# Side-chain swaps in an antibody against a Roadblock/LC7 protein

The target is a Roadblock/LC7 domain-containing protein from Thermogladius.

Target sequence: MEEAVLIVMDLNGRVMNFAADLNTPRELIESLSKLGYGAHKALSGLAAMVGLGGVGKIDFEVEGLHITVSQQAGRIIVVAHRALREVAGRGGAVAET

Starting antibody Fv, numbered sequentially along each chain: VH: QVQLQESGPGLVQPSQSLSITCTVSGFSLTSNSVHWVRQSPGKGLEWLGVIYKSDWEAYNAAFISRLSISKDNSKSQVFFKMNSLQTNDTAIYFCVRGDAYTEALDYWGQGTLVTVSA VL: DVLMTQTPLSLPVSLGDQASISCRSSQTLVDSNGDIKLEWYLQKPGQSPKLLIYKASNRASGVPDRFSGSGSGTDFTLKISRVEAADLGVYYCFQQVQLFLTFGGGTKLEIK

Computed backbone of the complex, before any changes:
Amino acid sequence: MEEAVLIVMDLNGRVMNFAADLNTPRELIESLSKLGYGAHKALSGLAAMVGLGGVGKIDFEVEGLHITVSQQAGRIIVVAHRALREVAGRGGAVAET
Amino acid sequence: QVQLQESGPGLVQPSQSLSITCTVSGFSLTSNSVHWVRQSPGKGLEWLGVIYKSDWEAYNAAFISRLSISKDNSKSQVFFKMNSLQTNDTAIYFCVRGDAYTEALDYWGQGTLVTVSA
Amino acid sequence: DVLMTQTPLSLPVSLGDQASISCRSSQTLVDSNGDIKLEWYLQKPGQSPKLLIYKASNRASGVPDRFSGSGSGTDFTLKISRVEAADLGVYYCFQQVQLFLTFGGGTKLEIK
Repeated sequence: MEEAVLIVMDLNGRVMNFAADLNTPRELIESLSKLGYGAHKALSGLAAMVGLGGVGKIDFEVEGLHITVSQQAGRIIVVAHRALREVAGRGGAVAET
Repeated sequence: QVQLQESGPGLVQPSQSLSITCTVSGFSLTSNSVHWVRQSPGKGLEWLGVIYKSDWEAYNAAFISRLSISKDNSKSQVFFKMNSLQTNDTAIYFCVRGDAYTEALDYWGQGTLVTVSA
Repeated sequence: DVLMTQTPLSLPVSLGDQASISCRSSQTLVDSNGDIKLEWYLQKPGQSPKLLIYKASNRASGVPDRFSGSGSGTDFTLKISRVEAADLGVYYCFQQVQLFLTFGGGTKLEIK
């Protein structure tokens, strides 16, 4: 089972739209938007500092969430999903913020 | 006692920008959110956006391209700026406190009328 | 966006009547904590809106007990057991379940 959150932000990090299940807390959307924007800004700044082009995609994991950040058509797009957390085998799934 | 008061220009020409300052007292902007709501004859109450105690902002999707909300916690002021006004933006604009626990809109400013006419 | 539909648009009453106002949402207003993120506001003529009910059924401070809110999921009702002149005005429901918050269209409570 996957939990998926999609966030679309403008280039200043303001959330323009999102898609998530109805149980997704507002605080998770806030945290993911901040994390995705922060990662995008930081890595784009580093790439520019060393003369590289823009950042295409950033993939990372935080607390069992697989997070992809990309820039498309003047928007920052964050996709987060959780594969079922595997703790001691089939103990169950935990969705966390 | 909790109070919010809007200060705005009253009259705005089409295509110009609107700036409103909300001055708050009786609570801290580090403890409560502040929302912006407008009221027009054709649409009733419309939620426009919020700035949370964490400085995070959220906006009505229809307004996000032309609206910004900011604040200065030390001055107890929340700032509302909306660009590219048209006549259908004529409304009473409110700043509104979100309760720290329930988030309900428990205290409303008196509102400021903004008229957009040529 | 969560759509909020209020019925009726206008509700004529006599003083002392019971009044009932409906609000329907396009999706559940129950959040991850089990809280129902539905609120009711009254705007009297010439005044700012005032909070009546939060979390679907809790009266705000100073609100008389003749106001009661109920409902679950997507269907909500505000009841006024004995309408007084001070109750006349426009009633709005409002949802805060996620990021984009919305008001209902309003129900005007007026004298028959």

All structures and binding outcomes here are computed predictions, and none comes from an experiment.

## Heavy-chain S54Q with light-chain L99I

This pair is predicted to be harmful. In the starting design, heavy-chain S54 in CDR-H2 hydrogen-bonds to target E30, while light-chain L99 in CDR-L3 rests against target V15 and F18. The variant cannot be placed reliably on the target, so neither swap can be singled out.

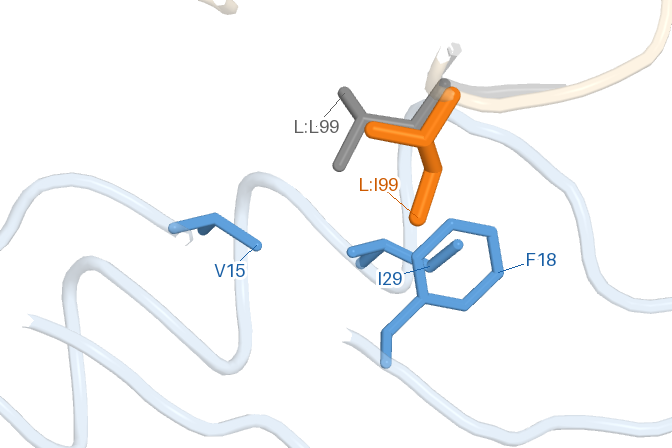
Light-chain L99I overlaid on the earlier pose near target V15, F18 and I29, with the old side chain gray, the new one orange and target residues blue. These views use one predicted model apiece and draw its polar contacts as dashes; the text counts only contacts that most of the models share.

## Heavy-chain Y52W with light-chain L99I

This variant comes out ahead in the prediction and becomes the parent sequence, the base for further swaps. Heavy-chain W52 lies against target R26, as the tyrosine did. Light-chain I99 keeps target V15 and F18 and also reaches R26. Elsewhere in the light chain, F100 gains target V15 and M16, S32 gains target N23, and Q27 loses target L22.

A broader ring may suit the arginine's flat, charged end, and isoleucine's branching may fit the hydrophobic patch better, but their contributions cannot be separated.

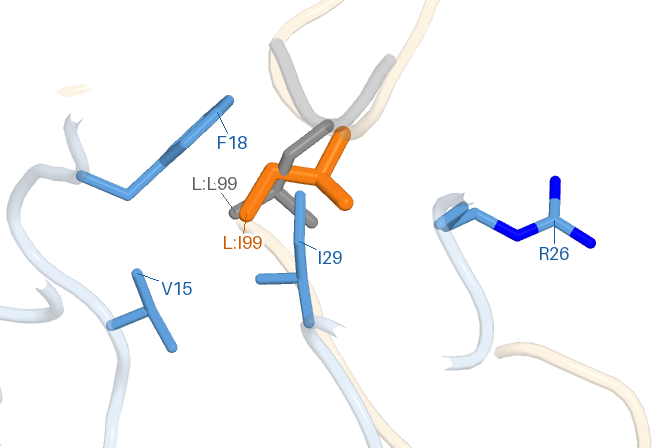
Light-chain L99I beside target V15, F18, R26 and I29.

## Light-chain Q98S/I99L

The prediction puts this variant far behind, with no dependable bound structure. In the parent sequence, light-chain Q98 leans on target F18 and hydrogen-bonds to the backbone of target T24. Serine is probably too short to do the same, and restoring leucine next door may add to the cost.

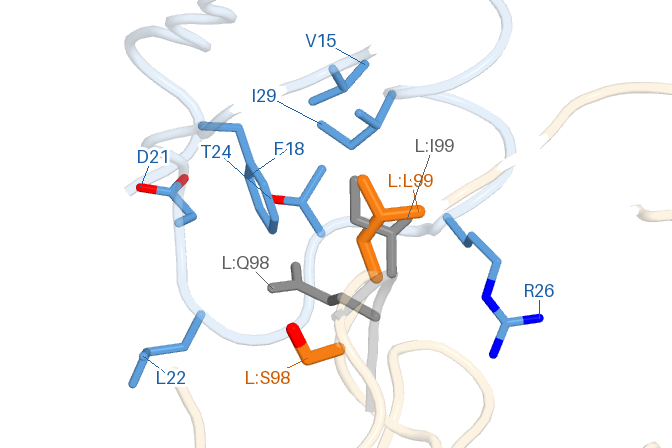
Light-chain Q98S/I99L with target V15, F18, T24 and R26.

## Heavy-chain W52Y/S54R

Together these swaps are predicted to be very harmful. They shrink the ring against target R26 and remove the hydroxyl that bonds to target E30. Arginine could in principle pair with E30, but it is bulky, and target K34 nearby shares its charge. Without a reliable pose, the cause stays uncertain.

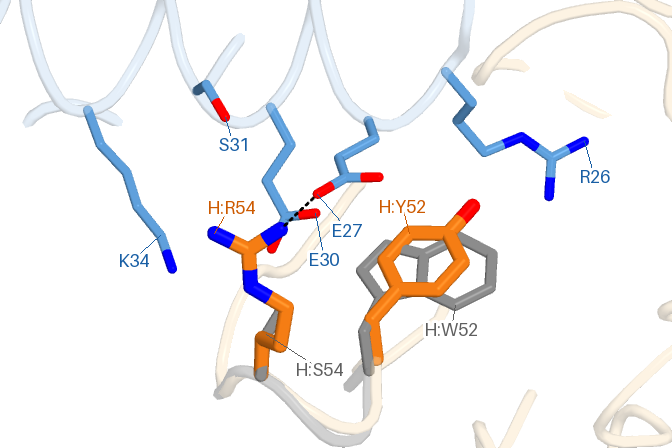
Heavy-chain W52Y/S54R near target R26, E30 and K34.

## Heavy-chain W52Q

This single swap falls far behind in the prediction and yields no trustworthy pose. Glutamine offers a small polar amide where tryptophan presents an aromatic face to target R26, which suggests that the ring matters.

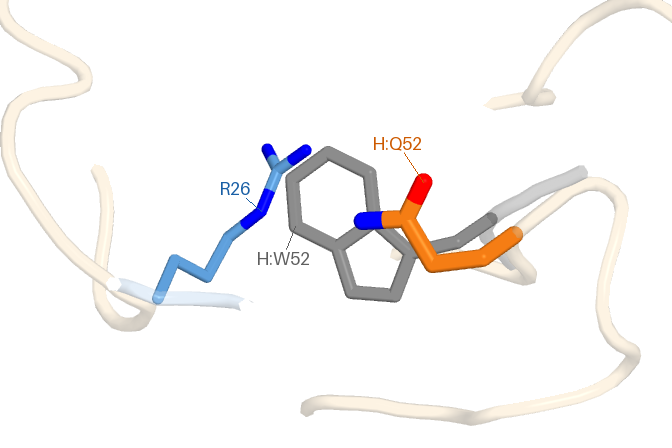
Heavy-chain W52Q next to target R26.

## Heavy-chain S54E

Glutamate here is predicted to be harmful. The serine's hydrogen bond to target E30 gives way to a close approach between negative charges. A backbone hydrogen bond with target K34 appears, but apparently does not offset the lost bond and the likely repulsion.

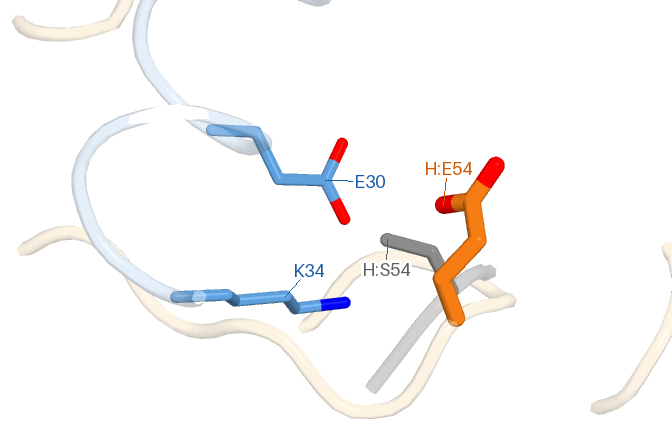
Heavy-chain S54E with target E30 and K34.

## Heavy-chain W52Y/W56Y

The double tyrosine variant comes out far behind in the prediction. In the parent sequence, heavy-chain W52 covers target R26, and heavy-chain W56 spreads over the target helix at I29, E30 and K34. The variant has no convincing placement. Since the starting design docks with heavy-chain Y52, suspicion falls on the smaller ring at 56, though that swap is not tested alone.

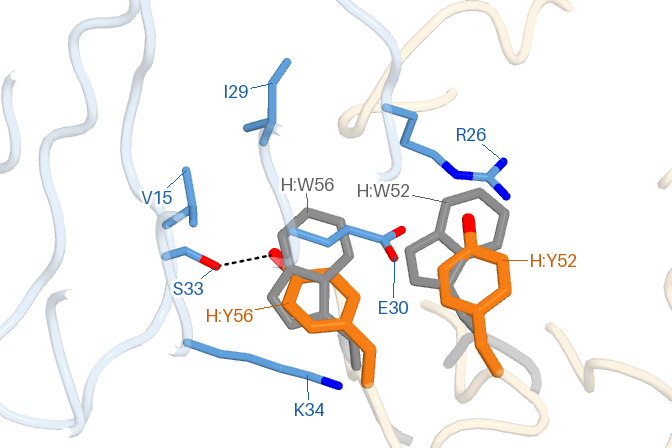
Heavy-chain W52Y/W56Y along target R26, I29, E30 and K34.

## Light-chain S32G/I99T

These swaps are predicted to be harmful. Light-chain S32 in CDR-L1 sits against target N23 and P25, whereas glycine only grazes L22 and N23. Light-chain T99 keeps target F18 but loses V15 and R26. New contacts, from heavy-chain W56 to target R26 and light-chain Q98 to target L22, seem not to make up for the smaller side chains.

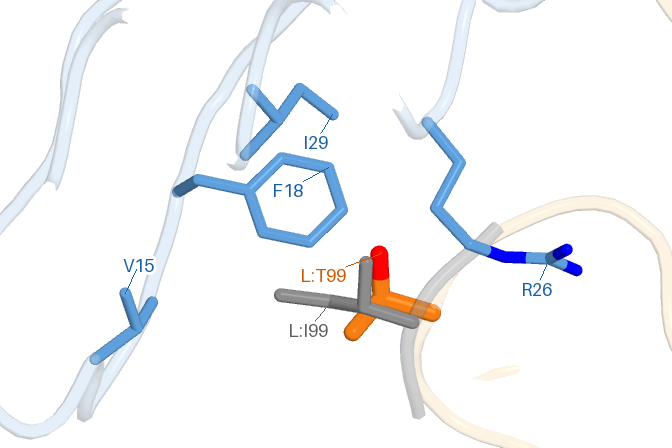
Light-chain I99T among target V15, F18, R26 and I29.

## Heavy-chain S54A with light-chain V30N

In the prediction, this pair comes out behind. Heavy-chain A54 forms a backbone hydrogen bond with target K34 but has no hydroxyl for target E30. Light-chain position 30 in CDR-L1 only brushes target L22 before and after, so the missing hydroxyl is the likelier cause.

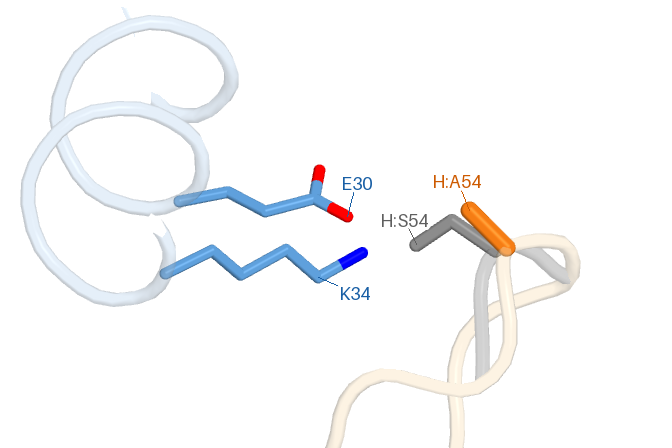
Heavy-chain S54A near target E30 and K34.

## Light-chain S32Y/F100L

This combination is predicted to be very harmful, and its binding mode is unresolved. Light-chain F100 in CDR-L3 normally lies along target V15, M16, N17 and F18, a stretch that leucine may cover poorly. Tyrosine could also crowd the target loop at N23 and P25, where serine fits. Either swap or both may be responsible.

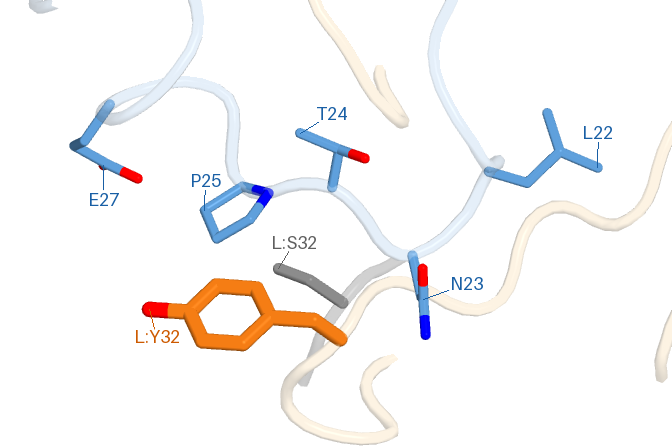
Light-chain S32Y beside target L22, N23, T24 and P25.

## Light-chain T28V/Q98K

The pair is predicted to be helpful, and both swaps enter the parent sequence. Light-chain K98 retains the glutamine's contact with target F18 and its hydrogen bond to the T24 backbone, and adds bonds to the backbone of target D21 and L22. In CDR-L1, light-chain V28 touches target L22 more lightly than threonine did.

Lysine's hydrocarbon stem can lie on a ring while its charged tip reaches backbone carbonyls. That makes it the more plausible source of the gain, although no variant isolates it.

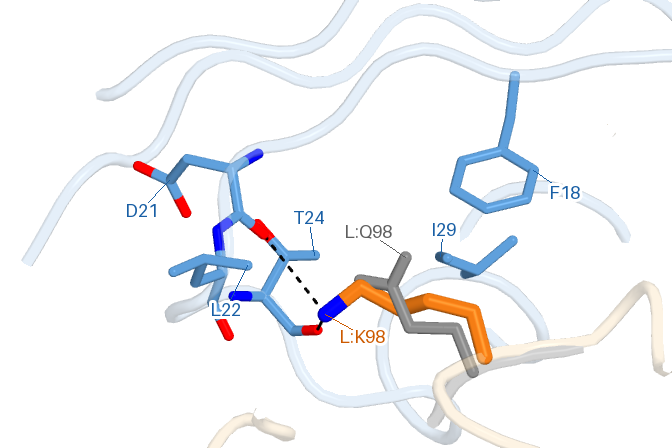
Light-chain Q98K with target F18, D21, L22 and T24.

## Heavy-chain A58N

This CDR-H2 swap comes out ahead in the prediction and is carried forward. Alanine has no consistent contact with the target, and asparagine only skims target V15. So faint a contact does not explain the gain.

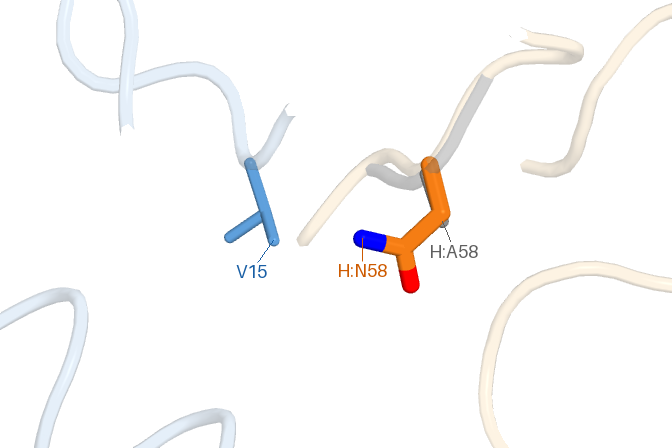
Heavy-chain A58N near target V15.

## Light-chain D31N/I99T

The variant lands far behind the updated parent sequence in the prediction, without a reliable pose. Light-chain D31 hardly meets target L22, though its charge could matter to CDR-L1 itself. Threonine again puts a smaller, more polar group where isoleucine contacts target V15, F18 and R26. Both variants carrying it fare worse, but each includes another swap.

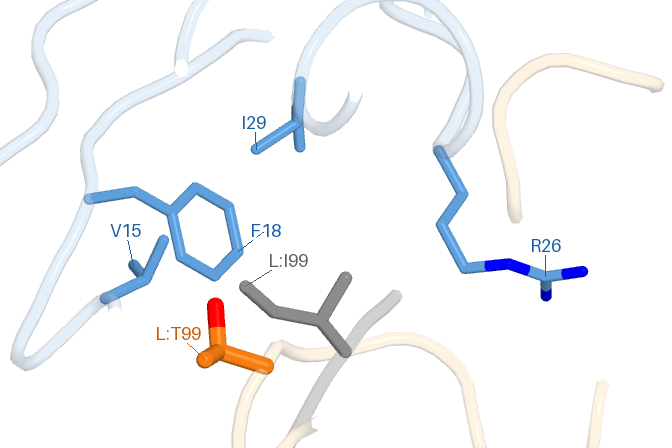
Light-chain I99T overlaid on the earlier pose, with target V15, F18 and R26.

## Heavy-chain W56R

Arginine is predicted to be very harmful here, leaving no well-defined complex. Heavy-chain W56 now rests on target R26, I29, E30 and K34. Although E30 might attract a positive charge, arginine probably cannot replace the broad ring and may be repelled by R26 and K34.

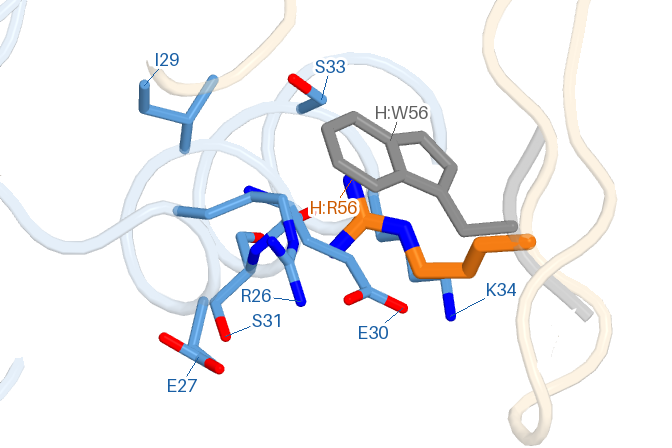
Heavy-chain W56R overlaid on the earlier pose, with target R26, I29, E30 and K34.

## Heavy-chain S54T

This swap is predicted to be harmless but brings no clear gain, so serine stays. Threonine preserves the hydrogen bond to target E30, supporting the idea that this position needs a small hydroxyl-bearing side chain.

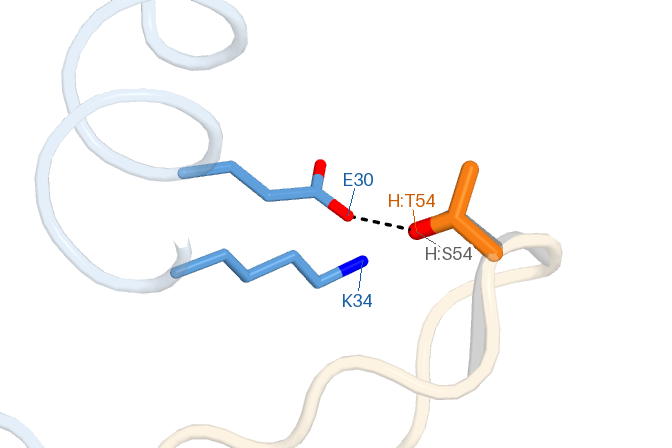
Heavy-chain S54T beside target E30 and K34.

## Heavy-chain W56K

Lysine comes out far behind in the prediction, and the antibody finds no dependable position. As with arginine, a flexible cation replaces the ring lying across target R26, I29, E30 and K34. Together these results suggest that the helix favors a wide, uncharged surface here.

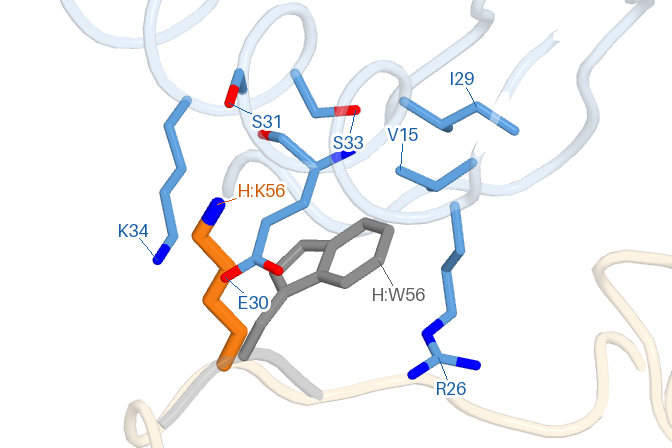
Heavy-chain W56K overlaid on the earlier pose, near target R26, I29, E30 and K34.

## Heavy-chain S54T with light-chain V30M

The pair comes out about level in the prediction, and the parent sequence is unchanged. Heavy-chain T54 keeps the bond to target E30 and adds a backbone hydrogen bond with target K34, without evident benefit. Light-chain M30, like valine, makes only glancing contact with target L22.

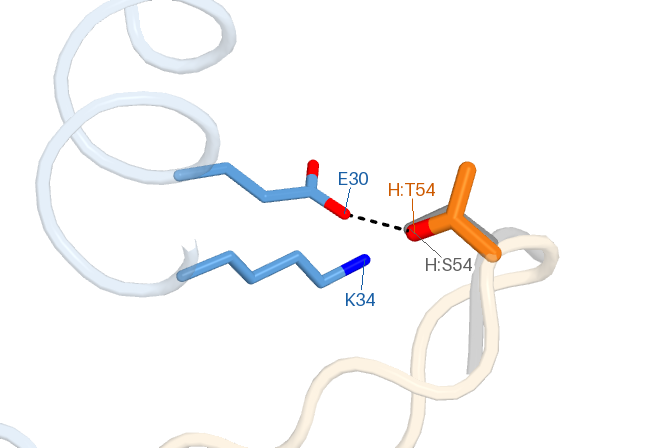
Heavy-chain S54T with target E30 and K34.

## The resulting design

The best design carries heavy-chain Y52W/A58N and light-chain T28V/Q98K/L99I. It comes out far ahead of the start in the prediction, and its interface is modelled with confidence.

Final sequence: VH: QVQLQESGPGLVQPSQSLSITCTVSGFSLTSNSVHWVRQSPGKGLEWLGVIWKSDWENYNAAFISRLSISKDNSKSQVFFKMNSLQTNDTAIYFCVRGDAYTEALDYWGQGTLVTVSA VL: DVLMTQTPLSLPVSLGDQASISCRSSQVLVDSNGDIKLEWYLQKPGQSPKLLIYKASNRASGVPDRFSGSGSGTDFTLKISRVEAADLGVYYCFQQVKIFLTFGGGTKLEIK

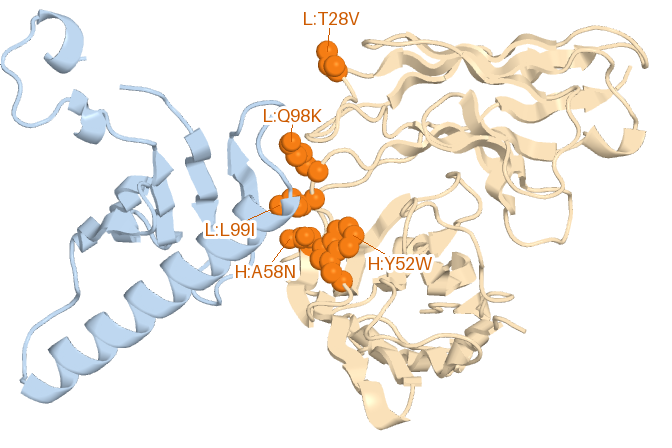
The whole final complex, with the target pale blue, the antibody pale orange and side chains that differ from the start as orange spheres.

## What this target wants from a binder

Along the target helix, the predictions favor tryptophan at heavy-chain 52 and 56, covering target R26, I29, E30 and K34. Between them, heavy-chain 54 does best as serine or threonine, bonding to target E30. Asparagine is preferred to alanine at heavy-chain 58, for unclear reasons.

On the target's strand and neighboring loops, the predictions favor isoleucine at light-chain 99 and phenylalanine at 100, against target V15 through F18. The best design also uses light-chain K98 to reach the target backbone at L22 and T24, and the small light-chain S32 beside target N23 and P25. These preferences rest on paired swaps and are less certain.

Heavy-chain E103 forms a salt bridge with target R26, and heavy-chain Y59, I64 and L67 engage target R14. These contacts appear in both the starting and final models, but no swap tests them.

The predictions argue against replacing either tryptophan with a flexible polar or charged residue, removing the hydroxyl or adding an acid beside target E30, and, more tentatively, shrinking the side chains at light-chain 98 to 100.